Design review: an antibody Fv against a VOC family protein

The target was a VOC family protein from Alphaproteobacteria: MIDHVILTVSDFGRSVPFYEDVLKPLGLTDVTDFPGQDGHPHLKGFGTNGAWFLWLKEGQAEPNAVHVGLVAASQKKVREFHDAAVAAGASVKTAPGPQLQYFPDYFATWILDPDGHDIEVVNKTGRAD

The starting Fv was: VH: QVQLQESGPGLVKPSETLSLTCTVSGFSVRNQIWHWVRQAPGKGLEWLGVILYGGMIRYNTPFTSRLTISVDTSKNQFSLKLSSVTAADTAVYYCAREYADGFDHWGQGTLVTVSS VL: EIVLTQSPDFQSVTPKEKVTITCRASQSVSNNLHWYQQKPDQSPKLLIKHATTLQSGIPSRFSGSGSGTDFTLTINSLEAEDAATYYCQQTKFIPFTFGQGTKLEIK

Modelled complex:
């Protein structure tokens, strides 16, 4: 199991609000700050219940170098993620829908974050709501 | 419910290493932000350092050469070692959890006296 | 290092009075300023996060205000149980720092 992920973003002012909005349907609603010190980066953390799973650091981002798949609890949550991403100005690679070539009940969307990171949100349980 | 408990020797000789452990119960030590803070008798609070599981660590400047903070996930603990202690290191030592920038859970504190 | 200077260092207060404690930072810490209460022989207790956000379980007579360099903790109608030492803390910059503390005693 993955413990956490650190993404390099070009601008906290743009990416932190973006992730605050799009992660809500996934339950990662808590935000924290981890200040930098002498060669150690300033990090912004996203999590739930006091635990932190997704971190951002500011630096040089490379479009299309990163693909992250996140789990949604239902197909509705996949659509809510997509709708929040569109409202935040993301480019949509693939609208929410079935992807049965991958797995039974595979329902997913793919978007590009402000730096061109490919973010997939997927439900594989078939749960509608 | 998160509970924190400091443990370790209450008396340490000058020039030796002060070693403390914080045992975390009711919650995992993983994916959390853990701090050490101390308070000399009758004095204010002094932040020592922080660890995020996976080796993201920051120390207060005067302690960078003497202080080590670590996590032991198998025992659900995190620890502090302070080398080359003097009487100035006599204090109550607290472990604490940070949640969204605030230290929302603290241990009871343990007094460590540095004395011959 | 960010120095936080609290005022006053000590105050003897009458129950039901309004109490104001200030914290001045040596440079801007935006809203990354938090308030703690410490009673004798106890651990600190988080009261207010991010200058103004009252923590769950903390009485509504406590409030916080300010941003940048000037911050205030207010106890709107002091109760006897509020006798304690109060600390501000900044978390904008490493090292994290606390104010020197403000001790409140009941007259």
């Amino acid at each position: 199991m993955i413990d956490h992920v650190i993404l390099t973003v070009s601008d906290f002012g743009r990416s932190v609000p973006f992730y605050e909005d799009v992660l809500k349907p996934l339950g990662l609603t808590d935000v924290t700050d981890f200040p930098g010190q002498d060669g150690h980066p300033h990090l912004k953390g996203f999590g739930t219940n006091g635990a932190w799973f997704l971190w951002l650091k500011e630096g040089q981002a490379e479009p299309n170098a990163v693909h992250v798949g996140l789990v949604a609890a239902s197909q509705k949550k996949v659509r809510e993620f997509h709708d929040a991403a569109v409202a935040a100005g993301a480019s949509v690679k693939t609208a929410p829908g079935p992807q049965l070539q991958y797995f039974p009940d595979y329902f997913a969307t793919w978007i590009l974050d402000p730096d061109g990171h490919d973010i997939e949100v997927v439900n594989k349980t078939g749960r509608a709501d | 419910q998160v509970q924190l408990q400091e443990s370790g020797p209450g008396l340490v000789k000058p020039s030796e290493t002060l070693s403390l452990t914080c045992t975390v119960s009711g919650f995992s030590v993983r994916n959390q932000i853990w701090h050490w803070v101390r308070q000399a008798p009758g004095k204010g609070l002094e932040w020592l350092g922080v660890i995020l599981y996976g080796g993201m660590i920051r120390y207060n400047t005067p302690f960078t050469s003497r202080l080590t903070i670590s996590v032991d996930t198998s025992k659900n603990q995190f620890s502090l070692k302070l080398s080359s202690v003097t009487a100035a290191d006599t204090a109550v030592y607290y472990c604490a959890r940070e949640y969204a920038d605030g230290f929302d859970h603290w241990g009871q504190g343990t007094l460590v006296t540095v004395s011959s | 290092e960010i120095v936080l200077t609290q005022s006053p260092d000590f105050q003897s207060v009458t129950p039901k009075e309004k109490v104001t404690i200030t914290c001045r930072a040596s440079q801007s810490v935006s809203n990354n300023l938090h308030w703690y209460q410490q009673k004798p022989d106890q651990s600190p207790k988080l009261l207010i996060k991010h200058a103004t956000t009252l923590q769950s379980g903390i009485p509504s007579r406590f409030s916080g205000s300010g941003s940048g360099t000037d911050f205030t903790l207010t106890i709107n109608s002091l109760e006897a149980e509020d006798a304690a030492t109060y600390y501000c803390q900044q978390t904008k910059f490493i090292p994290f720092t606390f104010g020197q503390g403000t001790k409140l005693e009941i007259k």

The site comprised target strand residues D30 to F34, L43, A51 to F53 and W55, with loops contributing D3, H4, P35, Q37, D38, H40, N49 and G50. It mixed aromatic side chains with acidic ones and accessible backbone.

Binder residues are marked heavy or light, and numbering is sequential along each chain. All structures and binding effects were computed from modelled interfaces, and none was measured.

1. Light T91I changed a CDR-L3 threonine that grazed target D33 and P35. The mutant was predicted to bind far worse than the start. It could not be placed reliably on the target, so its contacts were unknown. A larger, nonpolar side chain may have fitted poorly at the edge of the interface.

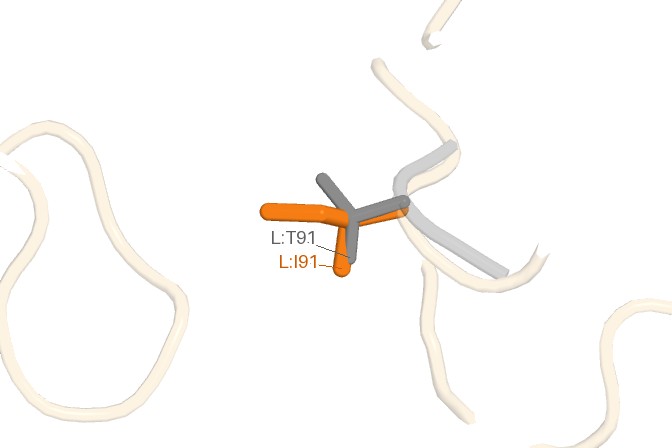
Light T91I overlaid on the earlier pose, with the old side chain gray and the new one orange; target residues, blue in close-ups, were too distant to draw. In every panel, a dashed line is a polar contact in that particular model; a bond that most other predictions lack is treated as absent in the text.

2. Heavy D101T replaced a CDR-H3 aspartate that hydrogen-bonded to target T32 and the backbone of target D33. If tested, this mutant was expected to fall far behind the start. No dependable pose emerged. Threonine branches close to the backbone and has less polar reach, which may have suited this loop badly.

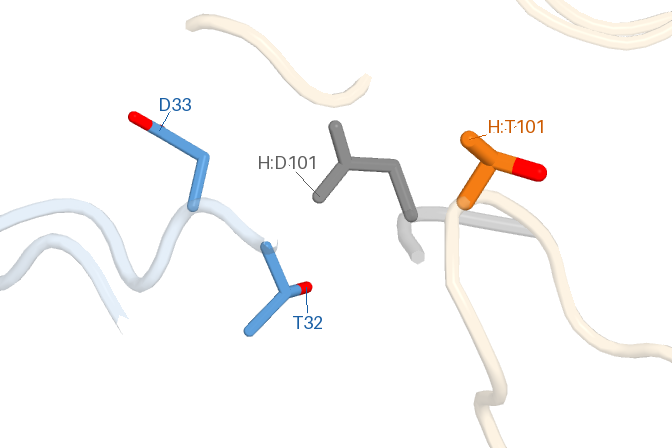
Heavy D101T overlaid on the earlier pose, with target T32 and D33.

3. Heavy Q32Y altered a CDR-H1 glutamine that lay against target G50 and hydrogen-bonded to its backbone. For binding, the mutation was predicted to be highly detrimental relative to the start. The new arrangement was uncertain, but a rigid ring may have been too bulky so near the target's main chain.

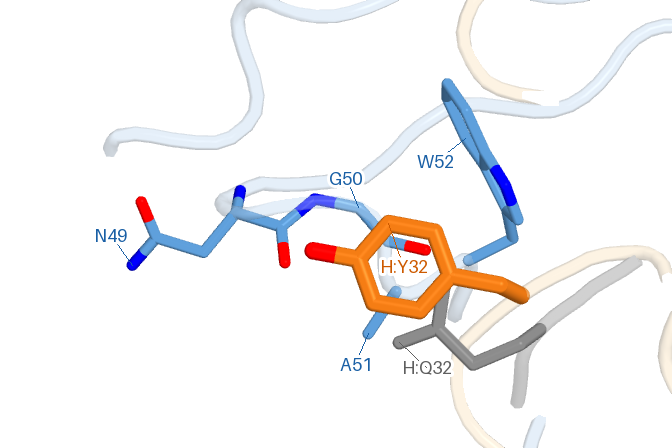
Heavy Q32Y overlaid on the earlier pose, with target N49 to W52.

4. Heavy E98V removed a CDR-H3 glutamate that hydrogen-bonded to target T32. The model indicated a weaker interface than the start's, without settling on a pose. Valine's side chain cannot form that bond, although a change in loop shape could also have been responsible.

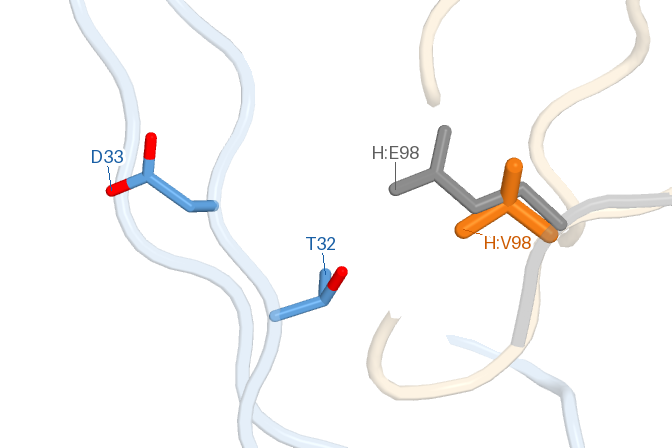
Heavy E98V overlaid on the earlier pose, with target T32 and D33.

5. Heavy R30Y/Q32W put two aromatics into CDR-H1, where the arginine had formed a salt bridge with target D3 and the glutamine had bonded to the backbone of target G50. Predicted binding was far worse than at the start, and the contacts were unresolved. Either the lost charge pair or crowding by tryptophan could have explained it.

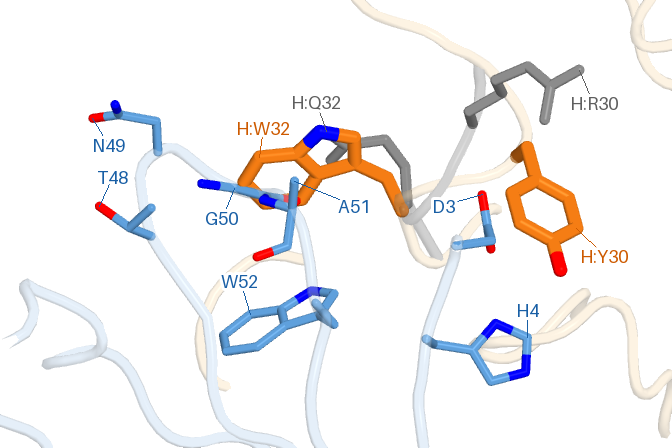
Heavy R30Y/Q32W overlaid on the earlier pose, with target D3, H4 and T48 to W52.

6. Heavy A100N enlarged a CDR-H3 alanine in marginal contact with target V31, T32 and W52. In a test, the mutant was expected to trail the start by a wide margin. Its placement was unreliable. The alanine probably occupied a space too tight for an amide, which would also have needed hydrogen-bond partners.

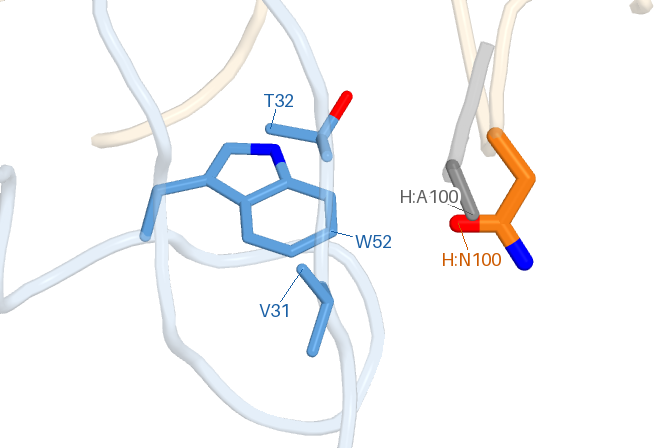
Heavy A100N, with target V31, T32 and W52.

7. Heavy R58K exchanged a CDR-H2 arginine that rested on target F34 and H40 and hydrogen-bonded to the backbone of target P35 and P41. The exchange was predicted to be detrimental compared with the start, and gave no trustworthy geometry. Since lysine kept the charge, arginine's flat guanidinium group, which can stack and donate several hydrogen bonds, was probably what mattered.

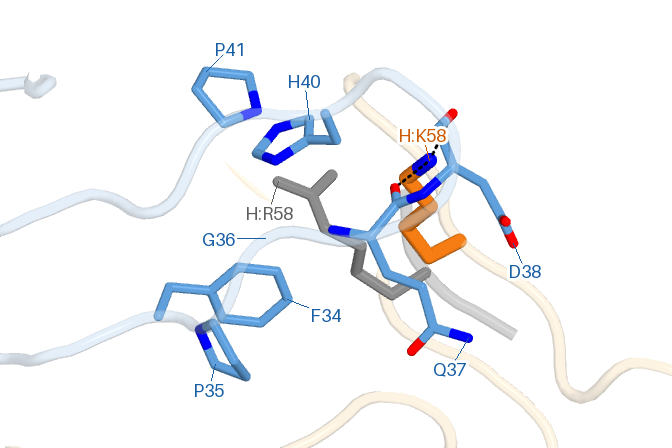
Heavy R58K, with target F34 to D38, H40 and P41.

8. Heavy I33T/A100S introduced two hydroxyls near target W52. The CDR-H1 isoleucine had packed against that ring, while the alanine had brushed it along with target V31 and T32. Modelling pointed to a much weaker interface, so the start remained the best design so far. No clear pose was found. Added polarity beside the tryptophan may have been costly, but the two effects could not be separated.

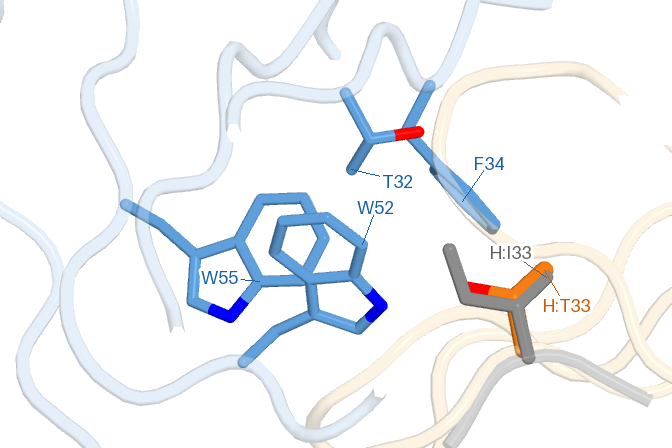
Heavy I33T overlaid on the earlier pose, with target T32, F34, W52 and W55.

9. Light N32K changed a CDR-L1 asparagine that had no consistent contact with the target. This mutant was predicted to bind better and became the best design so far. The lysine lay against target D33, while heavy D101 lost its hydrogen bonds to target T32 and D33. A long, positive side chain beside the target's aspartate plausibly outweighed that loss.

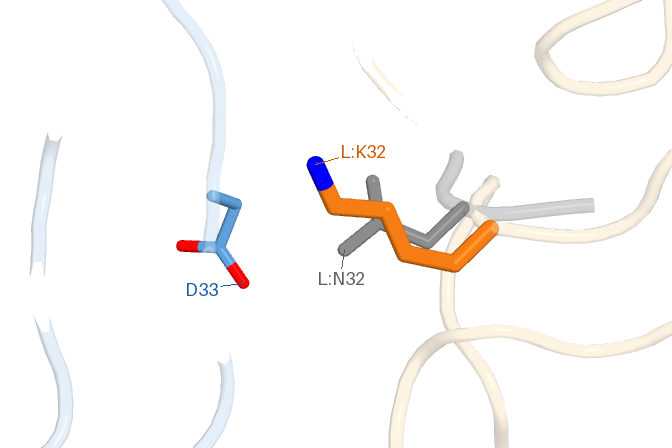
Light N32K, with target D33.

10. Heavy Y53F took the hydroxyl off a CDR-H2 tyrosine that sat against target H4, I6 and W55. If tested, it was expected to come out ahead of the best design so far, and it was carried forward with light N32K. Phenylalanine kept the same neighbours, and heavy R58 gained a hydrogen bond to target H40. This largely nonpolar patch may have offered too little to repay stripping water from a hydroxyl.

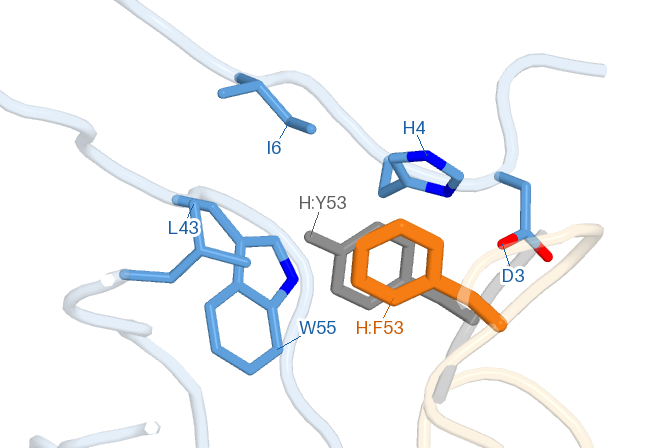
Heavy Y53F, with target D3, H4, I6, L43 and W55.

11. Heavy F53E put an acid in place of that ring beside target H4, I6 and W55. The predicted effect was detrimental, so phenylalanine stayed. Glutamate gave up the packing and brought its charge close to target D3, both likely penalties. Elsewhere, heavy M56 gained contact with target F34, and heavy R58 traded its bond to target H40 for contacts with target P35 and Q37. Heavy R97 and Y99 lost their contacts with target N49.

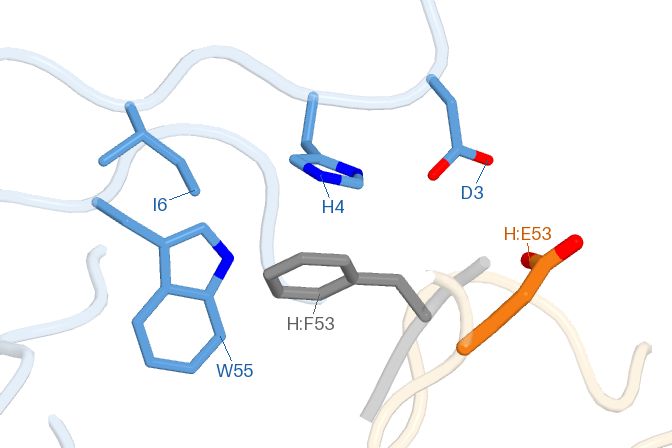
Heavy F53E, with target D3, H4, I6 and W55.

12. Heavy F53P/D101N replaced the ring on target H4, I6 and W55, together with an aspartate that by then only skimmed target T32 and D33. The model indicated a stronger interface, and this became the best design so far. Proline packed against target W55 alone, and asparagine hydrogen-bonded to the backbone of target D33. Heavy M56 gained contact with target F34 and H40, and heavy R58 bonded to the backbone of target Q37. Heavy L52 lost contact with target W55, and light K32 lost a salt bridge to target D33 present in the preceding best design. Removing a negative charge near that aspartate while keeping the side chain's shape may have helped, but neither mutation was tried alone.

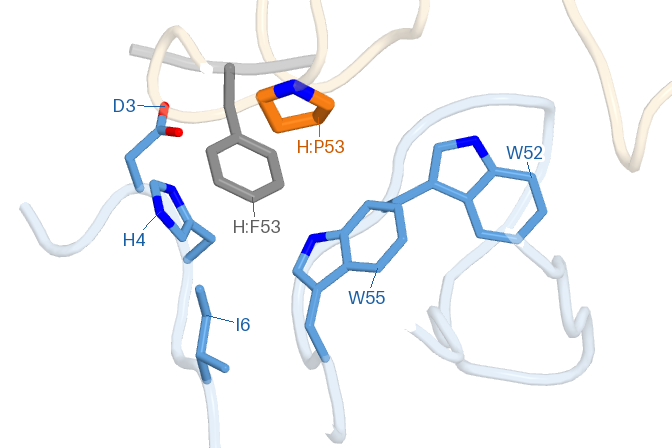
Heavy F53P, with target D3, H4, I6, W52 and W55.

13. Heavy I33R/N101R substituted arginines for the isoleucine on target W52 and the asparagine bonded to the backbone of target D33. The mutant was predicted to bind far worse than the best design so far and had no convincing pose. Although the site was acidic, one or both positions may have lacked room for so long a charged side chain.

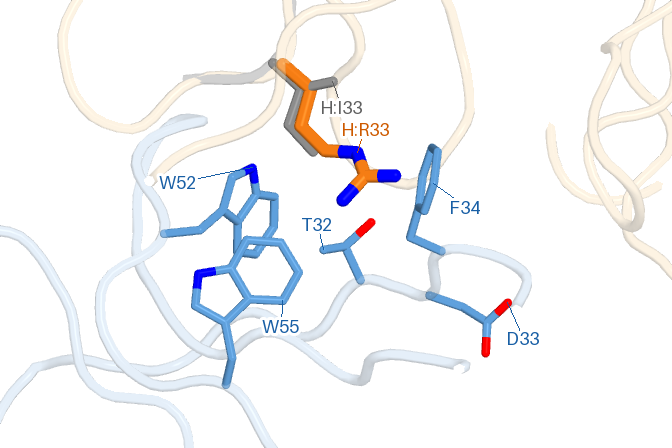
Heavy I33R overlaid on the earlier pose, with target T32 to F34, W52 and W55.

14. Heavy I57T altered a CDR-H2 isoleucine that only just reached target H40. In a test, it was expected to finish about level with the best design so far, and it was not kept. Threonine made no persistent target contact, suggesting that this side chain contributed little to the interface.

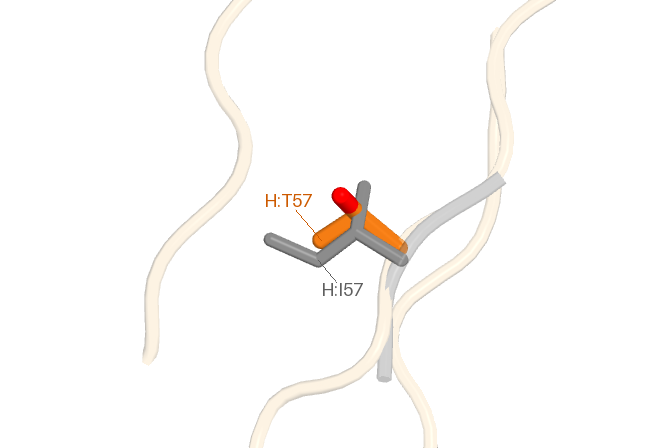
Heavy I57T, with no target residue near enough to draw.

15. Heavy L52Y enlarged a CDR-H2 leucine that leaned on target F34. The mutation was predicted to be strongly detrimental relative to the best design so far. Its contacts could not be established, but tyrosine may have overfilled the space beside the target's ring or buried an unpaired hydroxyl.

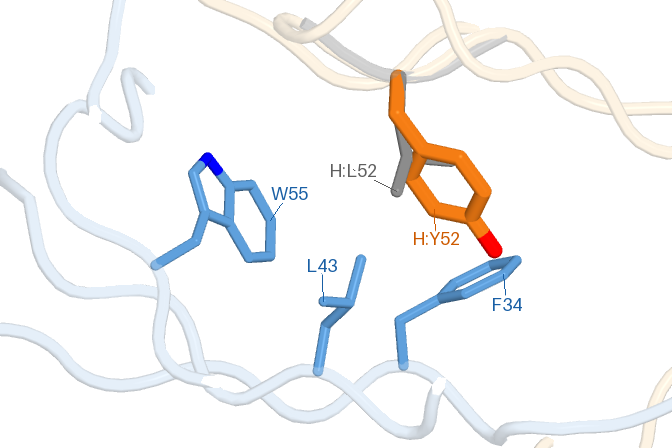
Heavy L52Y overlaid on the earlier pose, with target F34, L43 and W55.

16. Heavy G54R/Y99F changed a CDR-H2 glycine that lightly touched target D3 and H4, and a CDR-H3 tyrosine that hydrogen-bonded to target D30 while lying against target D30, N49, G50 and W52. The modelled interface was much weaker than in the best design so far, with the geometry left uncertain. Phenylalanine could not have kept the hydroxyl's bond, and arginine may have strained a turn that needed glycine. Either could have caused the drop.

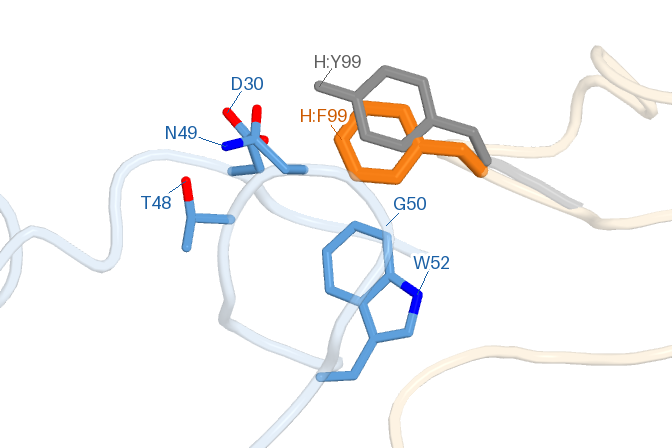
Heavy Y99F overlaid on the earlier pose, with target D30, T48 to G50 and W52.

17. Heavy A100T/light F96D replaced the alanine bordering target V31, T32 and W52 and a CDR-L3 phenylalanine seated on target F34 and P35. The pair was predicted to bind worse than the best design so far and was dropped. Threonine packed against target W52 and light I94 picked up target F34, but the aspartate held no stable contact. Losing the aromatic packing was a plausible cause, though it was not isolated.

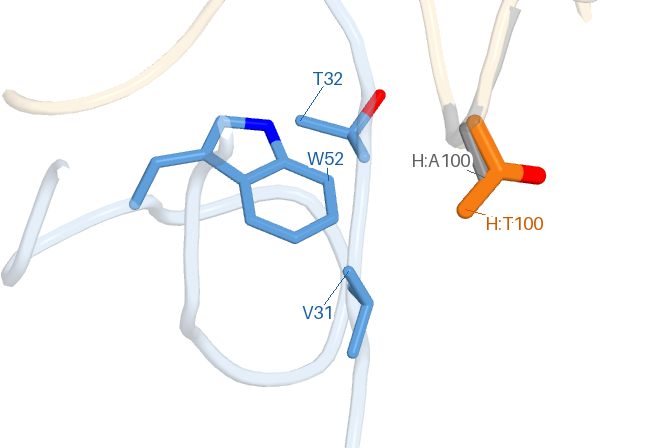
Heavy A100T, with target V31, T32 and W52.

The best design overall was mutant 12, which carried light N32K and heavy Y53P/D101N relative to the start: VH: QVQLQESGPGLVKPSETLSLTCTVSGFSVRNQIWHWVRQAPGKGLEWLGVILPGGMIRYNTPFTSRLTISVDTSKNQFSLKLSSVTAADTAVYYCAREYANGFDHWGQGTLVTVSS VL: EIVLTQSPDFQSVTPKEKVTITCRASQSVSNKLHWYQQKPDQSPKLLIKHATTLQSGIPSRFSGSGSGTDFTLTINSLEAEDAATYYCQQTKFIPFTFGQGTKLEIK

It was predicted to bind far better than the start, with moderate confidence in its modelled interface.

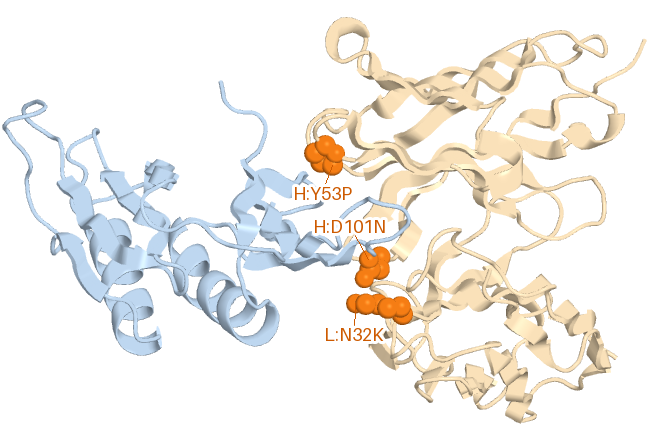
The whole final complex, with the target pale blue, the binder pale orange and the side chains that differ from the start as orange spheres.

The predictions favored nonpolar cover for the target's exposed rings: heavy I33 on target W52, heavy V50, L52 and M56 around target F34, and light I94 and F96 on target P35. At heavy 53, facing target W55, they preferred phenylalanine to tyrosine or glutamate, and accepted proline alongside heavy D101N.

Around that core, they favored polar groups of a particular shape and reach. Single mutations supported lysine at light 32 beside target D33, arginine at heavy 58 along the target's F34 to H40 stretch, glutamine at heavy 32 and glutamate at heavy 98. The best model also paired heavy R30 and N31 with target D3, heavy Y99 with target D30, and heavy N31, R97 and N101 with the backbone of target W52, N49 and D33 respectively, though these contributions were not tested individually.

The predictions argued against extra bulk at heavy 32, 52 and 100 and light 91, threonine at heavy 101, and an acid near target D3. On the less direct evidence of paired mutations, they also discouraged polar or charged replacements for heavy I33 and light F96.